Reading a minibinder's interface with RecX

A tryptophan, the only one in the target sequence, sits in a loop among lysines on the regulatory protein RecX from Flavobacteriales. Around it lies the basic, partly aromatic surface addressed by our helical, 86-residue minibinder.

Target sequence, possibly a single domain: MSGIQPLDMKVVSKLMRYCAYRERSKKEVIQKLQSLGVSFSDPYLDYLTNNNYLNFSRYAHAFALGKFRINKWGKQKIKQALHLNGVDHDLINTAVSSINDEDYTITLNSLAKNKLKDIKGKNEFEIRSKASRYLISKGYEPELIKQALDGLLKD

Starting binder: MSEEERRRRIRERYERVIRKLKKISDGLSFEEDELFDEVANHVEKGELREEEDRRAAIRAVRRFLRTTKNPRIRRILEEILEILEE

Backbone model:
């Protein structure tokens, strides 16, 4: 039984243009297809992938590096956002692992140092609590936050 | 203007905006951090190659300006707005 429908090449052309503009997540392409009245996304996703218009690893890496370098996001926030964009767990982990460990530590320490300049508190516990809450919201790991604050508040 | 020169100008605008964004990405409040993320998203995704992204970035910068009281952040956002509006 032939259950395979030919691709609508007018739809394909629109999708190719959509993907050429910038990297697209699987979720974005499915939503674009829905806006074009297409409910059977898999053949279009396969076509775009086979022709290198779509690459979720490339999407995930670009996303992770940009959010880290520009927004100063920690890995937990990057992972959460990639997951919400429909990226598979294995690709998320690979993309986040590409962030250089030394750069990550330097950025976290810089954020912590700068945040401590703005925090008012009666004691070290209150100061640590406020700084930690901010750094967690940026997506940094609690153990790394503790290490950074221990280093900055030591004396 | 040649297409090559147009691409170069767009790339230079993008890089100028990114450099300014990096100057204010530290030390933001919770609310400012969310507004920063909105601006950065519109700038970063397409590197300002499309007019739609440039206009969205302008709107996001103006929202940020309406919220922040920090004079240094405001000055840098105004500089970003000028670059985006070139």
């Amino acid at each position: 039984m032939s259950g395979i429908q030919p691709l609508d090449m007018k739809v394909v052309s629109k999708l190719m243009r959509y993907c050429a503009y910038r990297e697209r997540s699987k979720k974005e392409v499915i939503q674009k297809l829905q806006s074009l009245g297409v409910s059977f996304s898999d053949p279009y996703l396969d076509y775009l992938t086979n022709n290198n218009y779509l690459n979720f690893s490339r999407y995930a890496h670009a996303f992770a590096l940009g959010k880290f370098r520009i927004n100063k996001w920690g890995k937990q926030k990057i992972k959460q956002a990639l997951h919400l964009n429909g990226v598979d767990h294995d690709l998320i982990n690979t993309a986040v692992s590409s962030i250089n460990d030394e750069d990550y530590t330097i950025t976290l320490n810089s954020l912590a140092k700068n945040k401590l300049k703005d925090i008012k508190g009666k004691n070290e516990f209150e100061i640590r609590s406020k700084a930690s809450r901010y750094l967690i919201s940026k997506g940094y790991e609690p153990e790394l936050i503790k290490q950074a604050l221990d280093g900055l508040l030591k004396d | 203007m040649s297409e090559e020169e147009r691409r170069r100008r767009i790339r230079e605008r993008y890089e100028r905006v990114i450099r300014k964004l990096k100057k204010i990405s530290d030390g933001l409040s919770f609310e400012e951090d969310e507004l920063f993320d909105e601006v950065a998203n519109h700038v970063e995704k397409g590197e300002l190659r499309e007019e739609e992204d440039r206009r969205a970035a302008i709107r996001a910068v103006r929202r940020f300006l309406r919220t922040t009281k920090n004079p240094r952040i405001r000055r840098i956002l105004e500089e970003i707005l000028e670059i985006l509006e070139e």

Nothing here is measured: the structures are computed, and each mutation's effect is inferred from a model's assessment of the interface. Every trial modifies the current lead, initially the starting binder. Residues belong to the binder unless marked as the target's.

1. Does F30->L/D53->E do anything to binding? Not really, it is predicted to be neutral. On helix 2, leucine trades phenylalanine's packing on target R133 and S137 for target Y134, suggesting that the ring is dispensable. Position 53, on helix 3, makes no lasting contact either way. The starting binder stays.

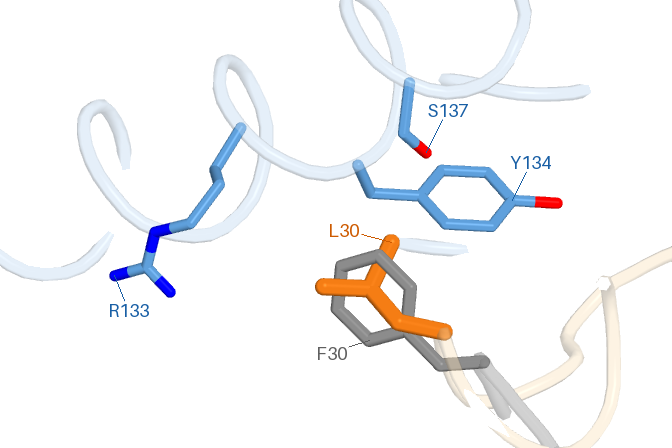
F30->L beside target R133, Y134 and S137, with the old side chain gray, the new one orange and target residues blue. The close-ups each come from a single predicted structure, whose polar contacts are dashed; the text follows the consensus of the predictions, so the two can differ.

2. Relative to the current lead, is Y14->R/K22->I/D26->G/E47->D a tighter or looser binder? Tighter, the model predicts. On helix 1, I22 packs against target R69 and I70, which lysine only grazed; removing a positive charge beside this basic patch may also help. In the loops, D47 gains packing on target Y21, while G26 gives up a hydrogen bond to target N114. R14 newly brushes target Y21. Credit cannot be divided, and all four mutations carry forward.

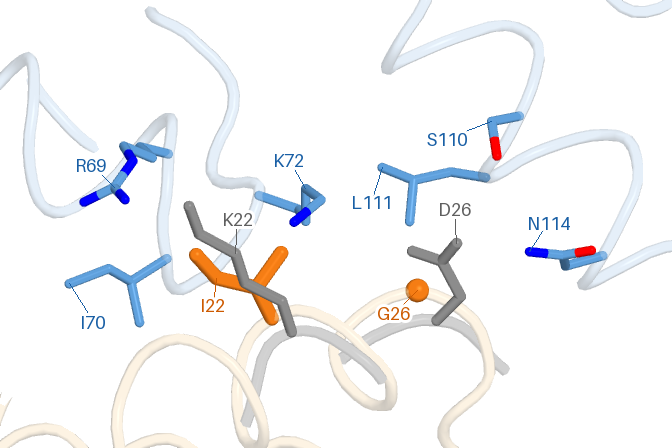
D26->G and K22->I near target R69, I70, K72, L111 and N114.

3. What is D33->S/A40->S likely to do to binding? Likely diminish it. On helix 2, aspartate's salt bridge and packing with target K138 give way to a hydrogen bond. S40 adds a hydrogen bond to target N71, but S25 loses one to target K72. The missing charge pair is a plausible cause, and both mutations are dropped.

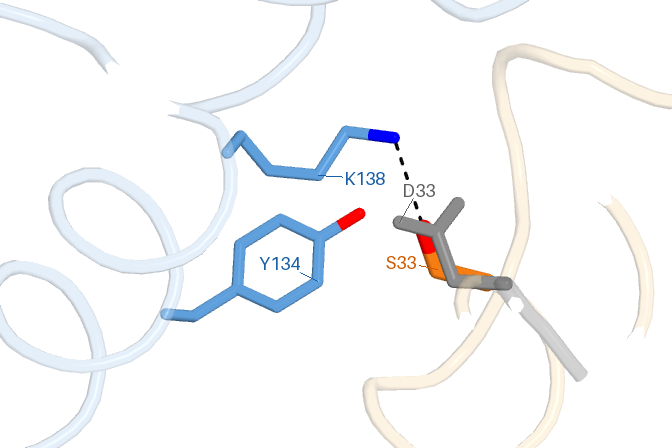
D33->S with target Y134 and K138.

4. What happens to affinity when R14->L/E44->L is introduced? Predicted affinity falls sharply. The model cannot place this variant reliably, so its contacts are unknown. In the current lead, R14 skims target Y21, while E44 on helix 2 pairs with target K67 and rests on target I70. Leucine cannot supply that salt bridge, though either mutation could be responsible.

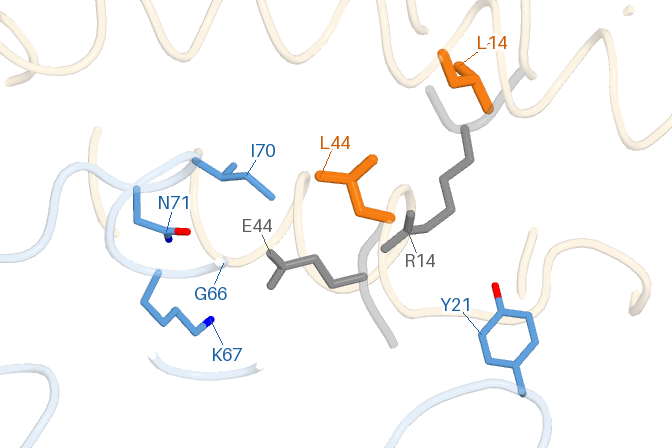
E44->L and R14->L, overlaid on the earlier pose, near target Y21, K67 and I70.

5. If we introduce F30->E/E44->Q, should we expect improvement? Yes, improvement is expected. Q44 forgoes the salt bridge but packs on target K67 and I70, hydrogen-bonds to target N71 and makes a backbone hydrogen bond with target R22. Nearby, N41 gains hydrogen bonds to target K67 and N71. E30 keeps only target Y134 of phenylalanine's partners. The richer polar network may explain the gain, and this becomes the current lead.

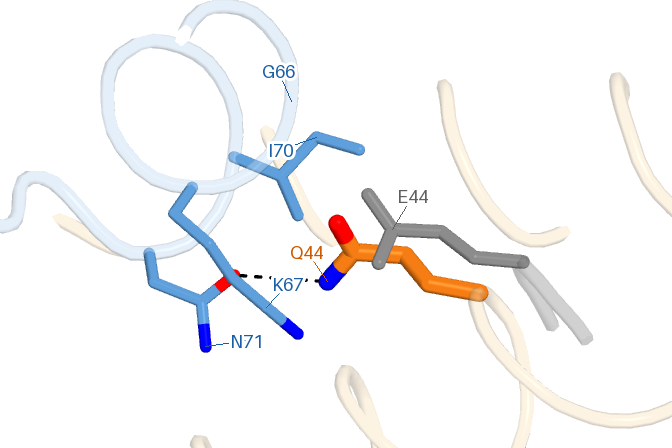
E44->Q among target G66, K67, I70 and N71.

6. Does I18->T/N41->Q/Q44->R/D47->I affect binding? Yes, it is predicted to weaken it greatly, leaving no dependable pose. The mutations disturb I18's packing on target I70, both amides of that polar network, and D47's contact with target Y21. Arginine near target K67 could be repelled, but no single cause is isolated. None is kept.

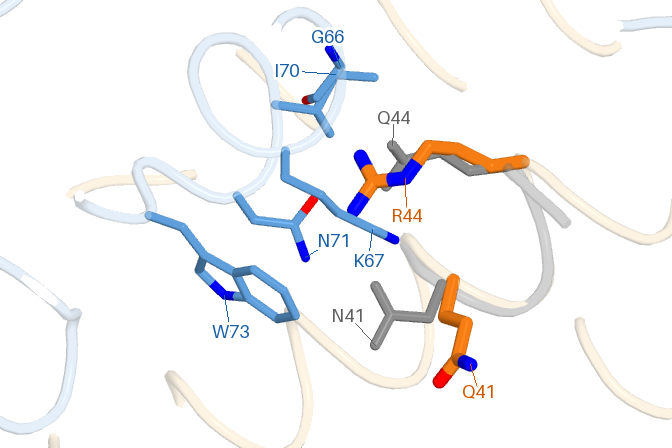
Q44->R and N41->Q, overlaid on the earlier pose, near target K67, I70, N71 and W73.

7. Is K45->H/R49->Y tighter or looser than the current lead? Tighter, by prediction. H45, at the end of helix 2, retains the backbone hydrogen bond with target R22, adds packing on target F63 and K67, and hydrogen-bonds to that lysine. Loop residue Y49 packs on target Y21 and hydrogen-bonds to target R24, where arginine had no stable partner. D47 also gains a salt bridge to target R22. Polar rings plausibly suit this basic, aromatic patch better than positive charges, and both are adopted.

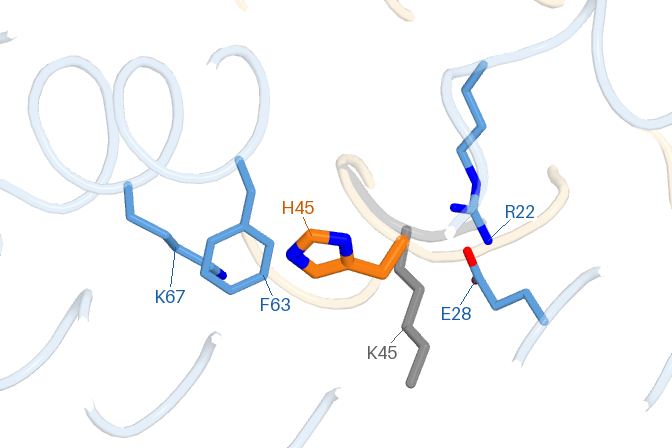
K45->H near target R22, F63 and K67.

8. What is E4->S/D37->S likely to do? Likely diminish binding severely. D37, on helix 2, hydrogen-bonds to target N71 and W73 and packs against the tryptophan; the shorter serine merely grazes the asparagine. Q44 also loses a hydrogen bond to target K67. Since E4 only brushed target R17, position 37 is the stronger suspect. The current lead stands.

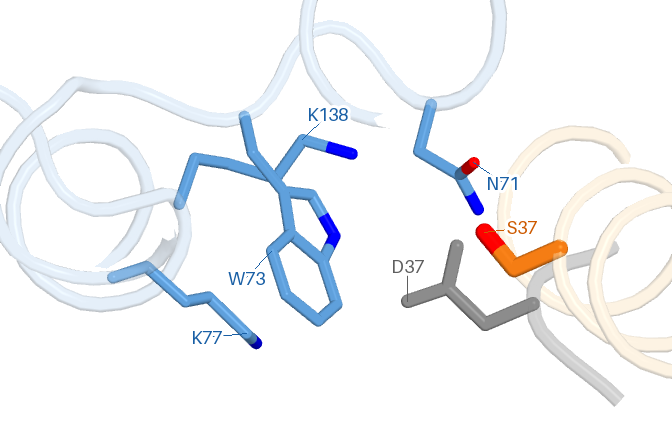
D37->S with target N71, W73 and K77.

9. What happens to affinity with S25->G/D33->S/H45->Q/Y49->W? Modelled affinity falls. Q45 keeps histidine's hydrogen bonds but not its packing on target F63 and K67. W49 still lies against target Y21 but loses the bond to target R24. S33 gives up target Y134 and the salt bridge to target K138, and G25 loses a faint touch on target K72. Gains elsewhere, including a salt bridge from E30 to target K115, apparently cannot compensate.

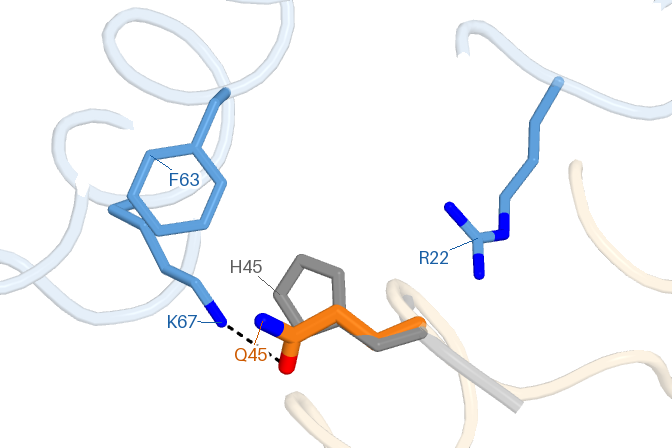
H45->Q near target R22, F63 and K67.

10. Should we expect I10->K/R11->K/R14->Y/S25->H to improve the binder? No, expect a steep decline. R14 packs on target Y21 in the current lead, whereas tyrosine hardly reaches it. K11 preserves arginine's packing on that ring, while K10 and H25 lose marginal contacts with target Y21 and K72, respectively. Y49's bond to target R24 and Q44's to target K67 also vanish, so helix 1 changes may unsettle the wider interface.

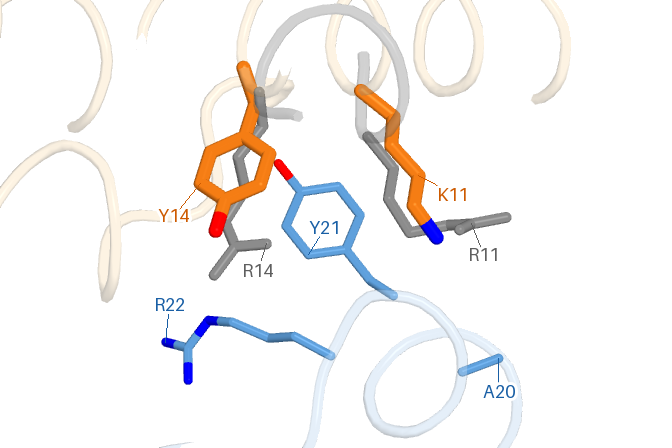
R11->K and R14->Y beside target A20, Y21 and R22.

11. Does D47->E/Y49->H do anything to binding? Yes, it weakens it in the model. Aspartate bridges target R22 and R24; the longer glutamate bridges only the latter and packs on target Y21. H49 keeps its contact with target Y21 but loses the bond to target R24, and L48's backbone hydrogen bond with target Y21 disappears. Reach seems to matter in this loop, which stays as it was.

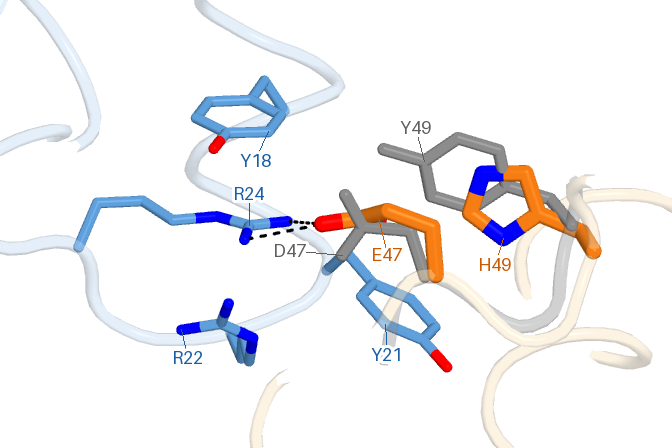
D47->E and Y49->H near target Y21, R22 and R24.

12. Is L21->I/D37->N a tighter or looser binder? Far looser, the model predicts, with no trustworthy pose. L21 on helix 1 packs on target I70, and isoleucine branches differently. Asparagine keeps roughly the shape of D37 but removes its charge beside target W73 and K77. Either seemingly conservative mutation could be at fault, and neither is kept.

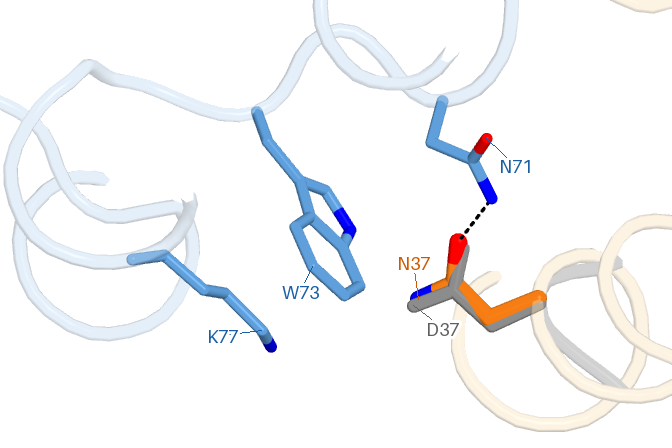
D37->N, overlaid on the earlier pose, with target N71, W73 and K77.

13. What is E30->W/D33->L/F36->M/D47->K likely to do? Likely diminish binding drastically, and the binder's placement becomes uncertain. Three acids disappear: E30 beside target Y134, D33 paired with target K138, and D47 between target R22 and R24, where lysine would face like charges. F36's ring, packed on target I70 and N71, goes too. Poorer charge matching is a reasonable inference.

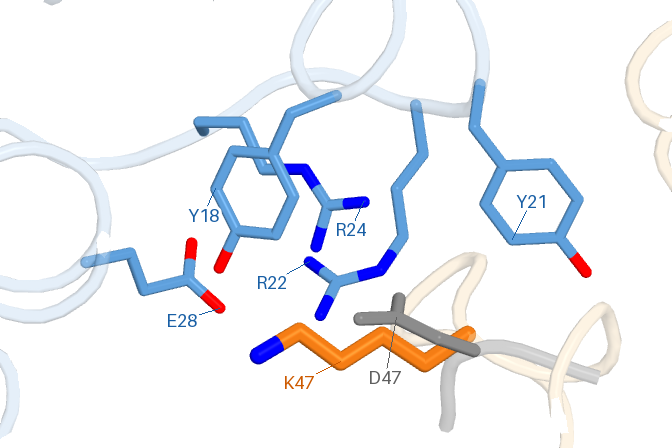
D47->K, overlaid on the earlier pose, near target Y21, R22 and R24.

14. What happens to affinity when D33->S/N41->D is introduced? Computed affinity drops steeply. D41 forms a salt bridge with target K67, which asparagine only skimmed, but Q44 and H45 both lose their hydrogen bonds to that lysine. S33 again gives up target Y134 and the charge pair with target K138. The new bridge may displace more useful contacts, so the current lead remains.

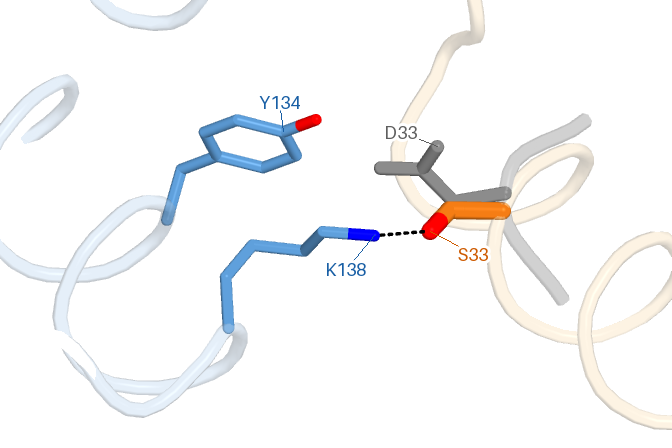
D33->S beside target Y134 and K138.

15. If we introduce E30->K/L48->F, should the binder improve? No, expect a decline. K30 loses the packing on target Y134, and D33 loses its hydrogen bond to that tyrosine. In the loop, F48 simply keeps leucine's backbone hydrogen bond with target Y21. A positive charge may be unwelcome near target K115 and R133, although the two mutations are not separated.

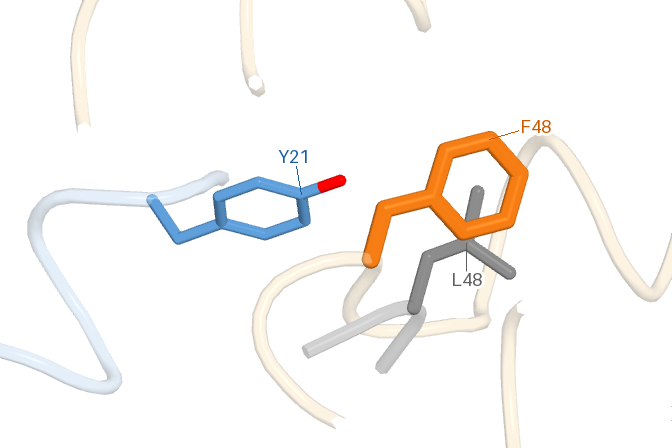
L48->F beside target Y21.

16. Does I18->L/E30->V do anything to binding? Not really, the prediction is about unchanged. Leucine packs on target I70 as isoleucine does, while V30 only brushes target K115 and Y134. Both positions appear to allow some variation, and the current lead is retained.

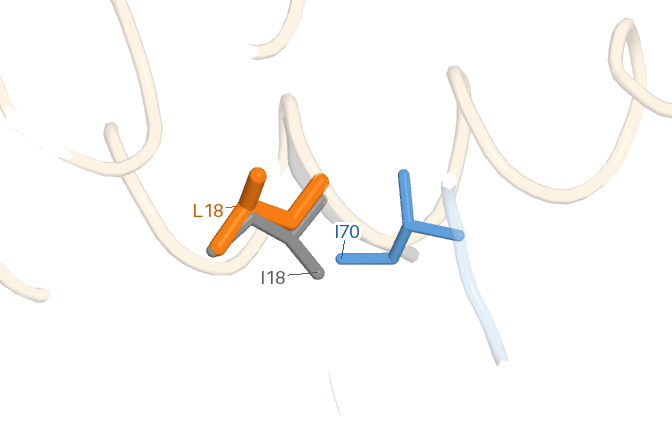
I18->L against target I70.

The best design comes from trial 7 and carries Y14->R/K22->I/D26->G/F30->E/E44->Q/K45->H/E47->D/R49->Y. It has a confidently modelled interface and is predicted to bind far better than the starting binder.

Final binder: MSEEERRRRIRERRERVIRKLIKISGGLSEEEDELFDEVANHVQHGDLYEEEDRRAAIRAVRRFLRTTKNPRIRRILEEILEILEE

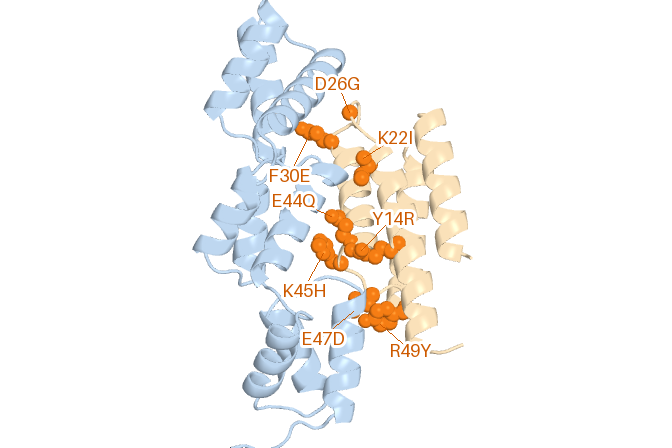
The final complex, with the target pale blue, the binder pale orange and side chains that differ from the start as orange spheres.

What does this target want? The predictions favor hydrophobic side chains at 18, 21, 22 and 36 around target I70, and aspartates at 33 for target K138, at 37 for target N71 and W73, and at 47 for target R22 and R24. They favor Q44 and H45 around target K67, and R11, R14 and Y49 against target Y21, with the tyrosine also reaching target R24. Position 30 is comparatively tolerant, though variants with lysine or tryptophan there fare worse.

Because mutations always come in groups, each preference remains an inference. Still, the predictions argue against neutralizing those aspartates, lengthening D47, putting leucine or arginine at 44, or adding an acid at 41 at the expense of its neighbors' hydrogen bonds.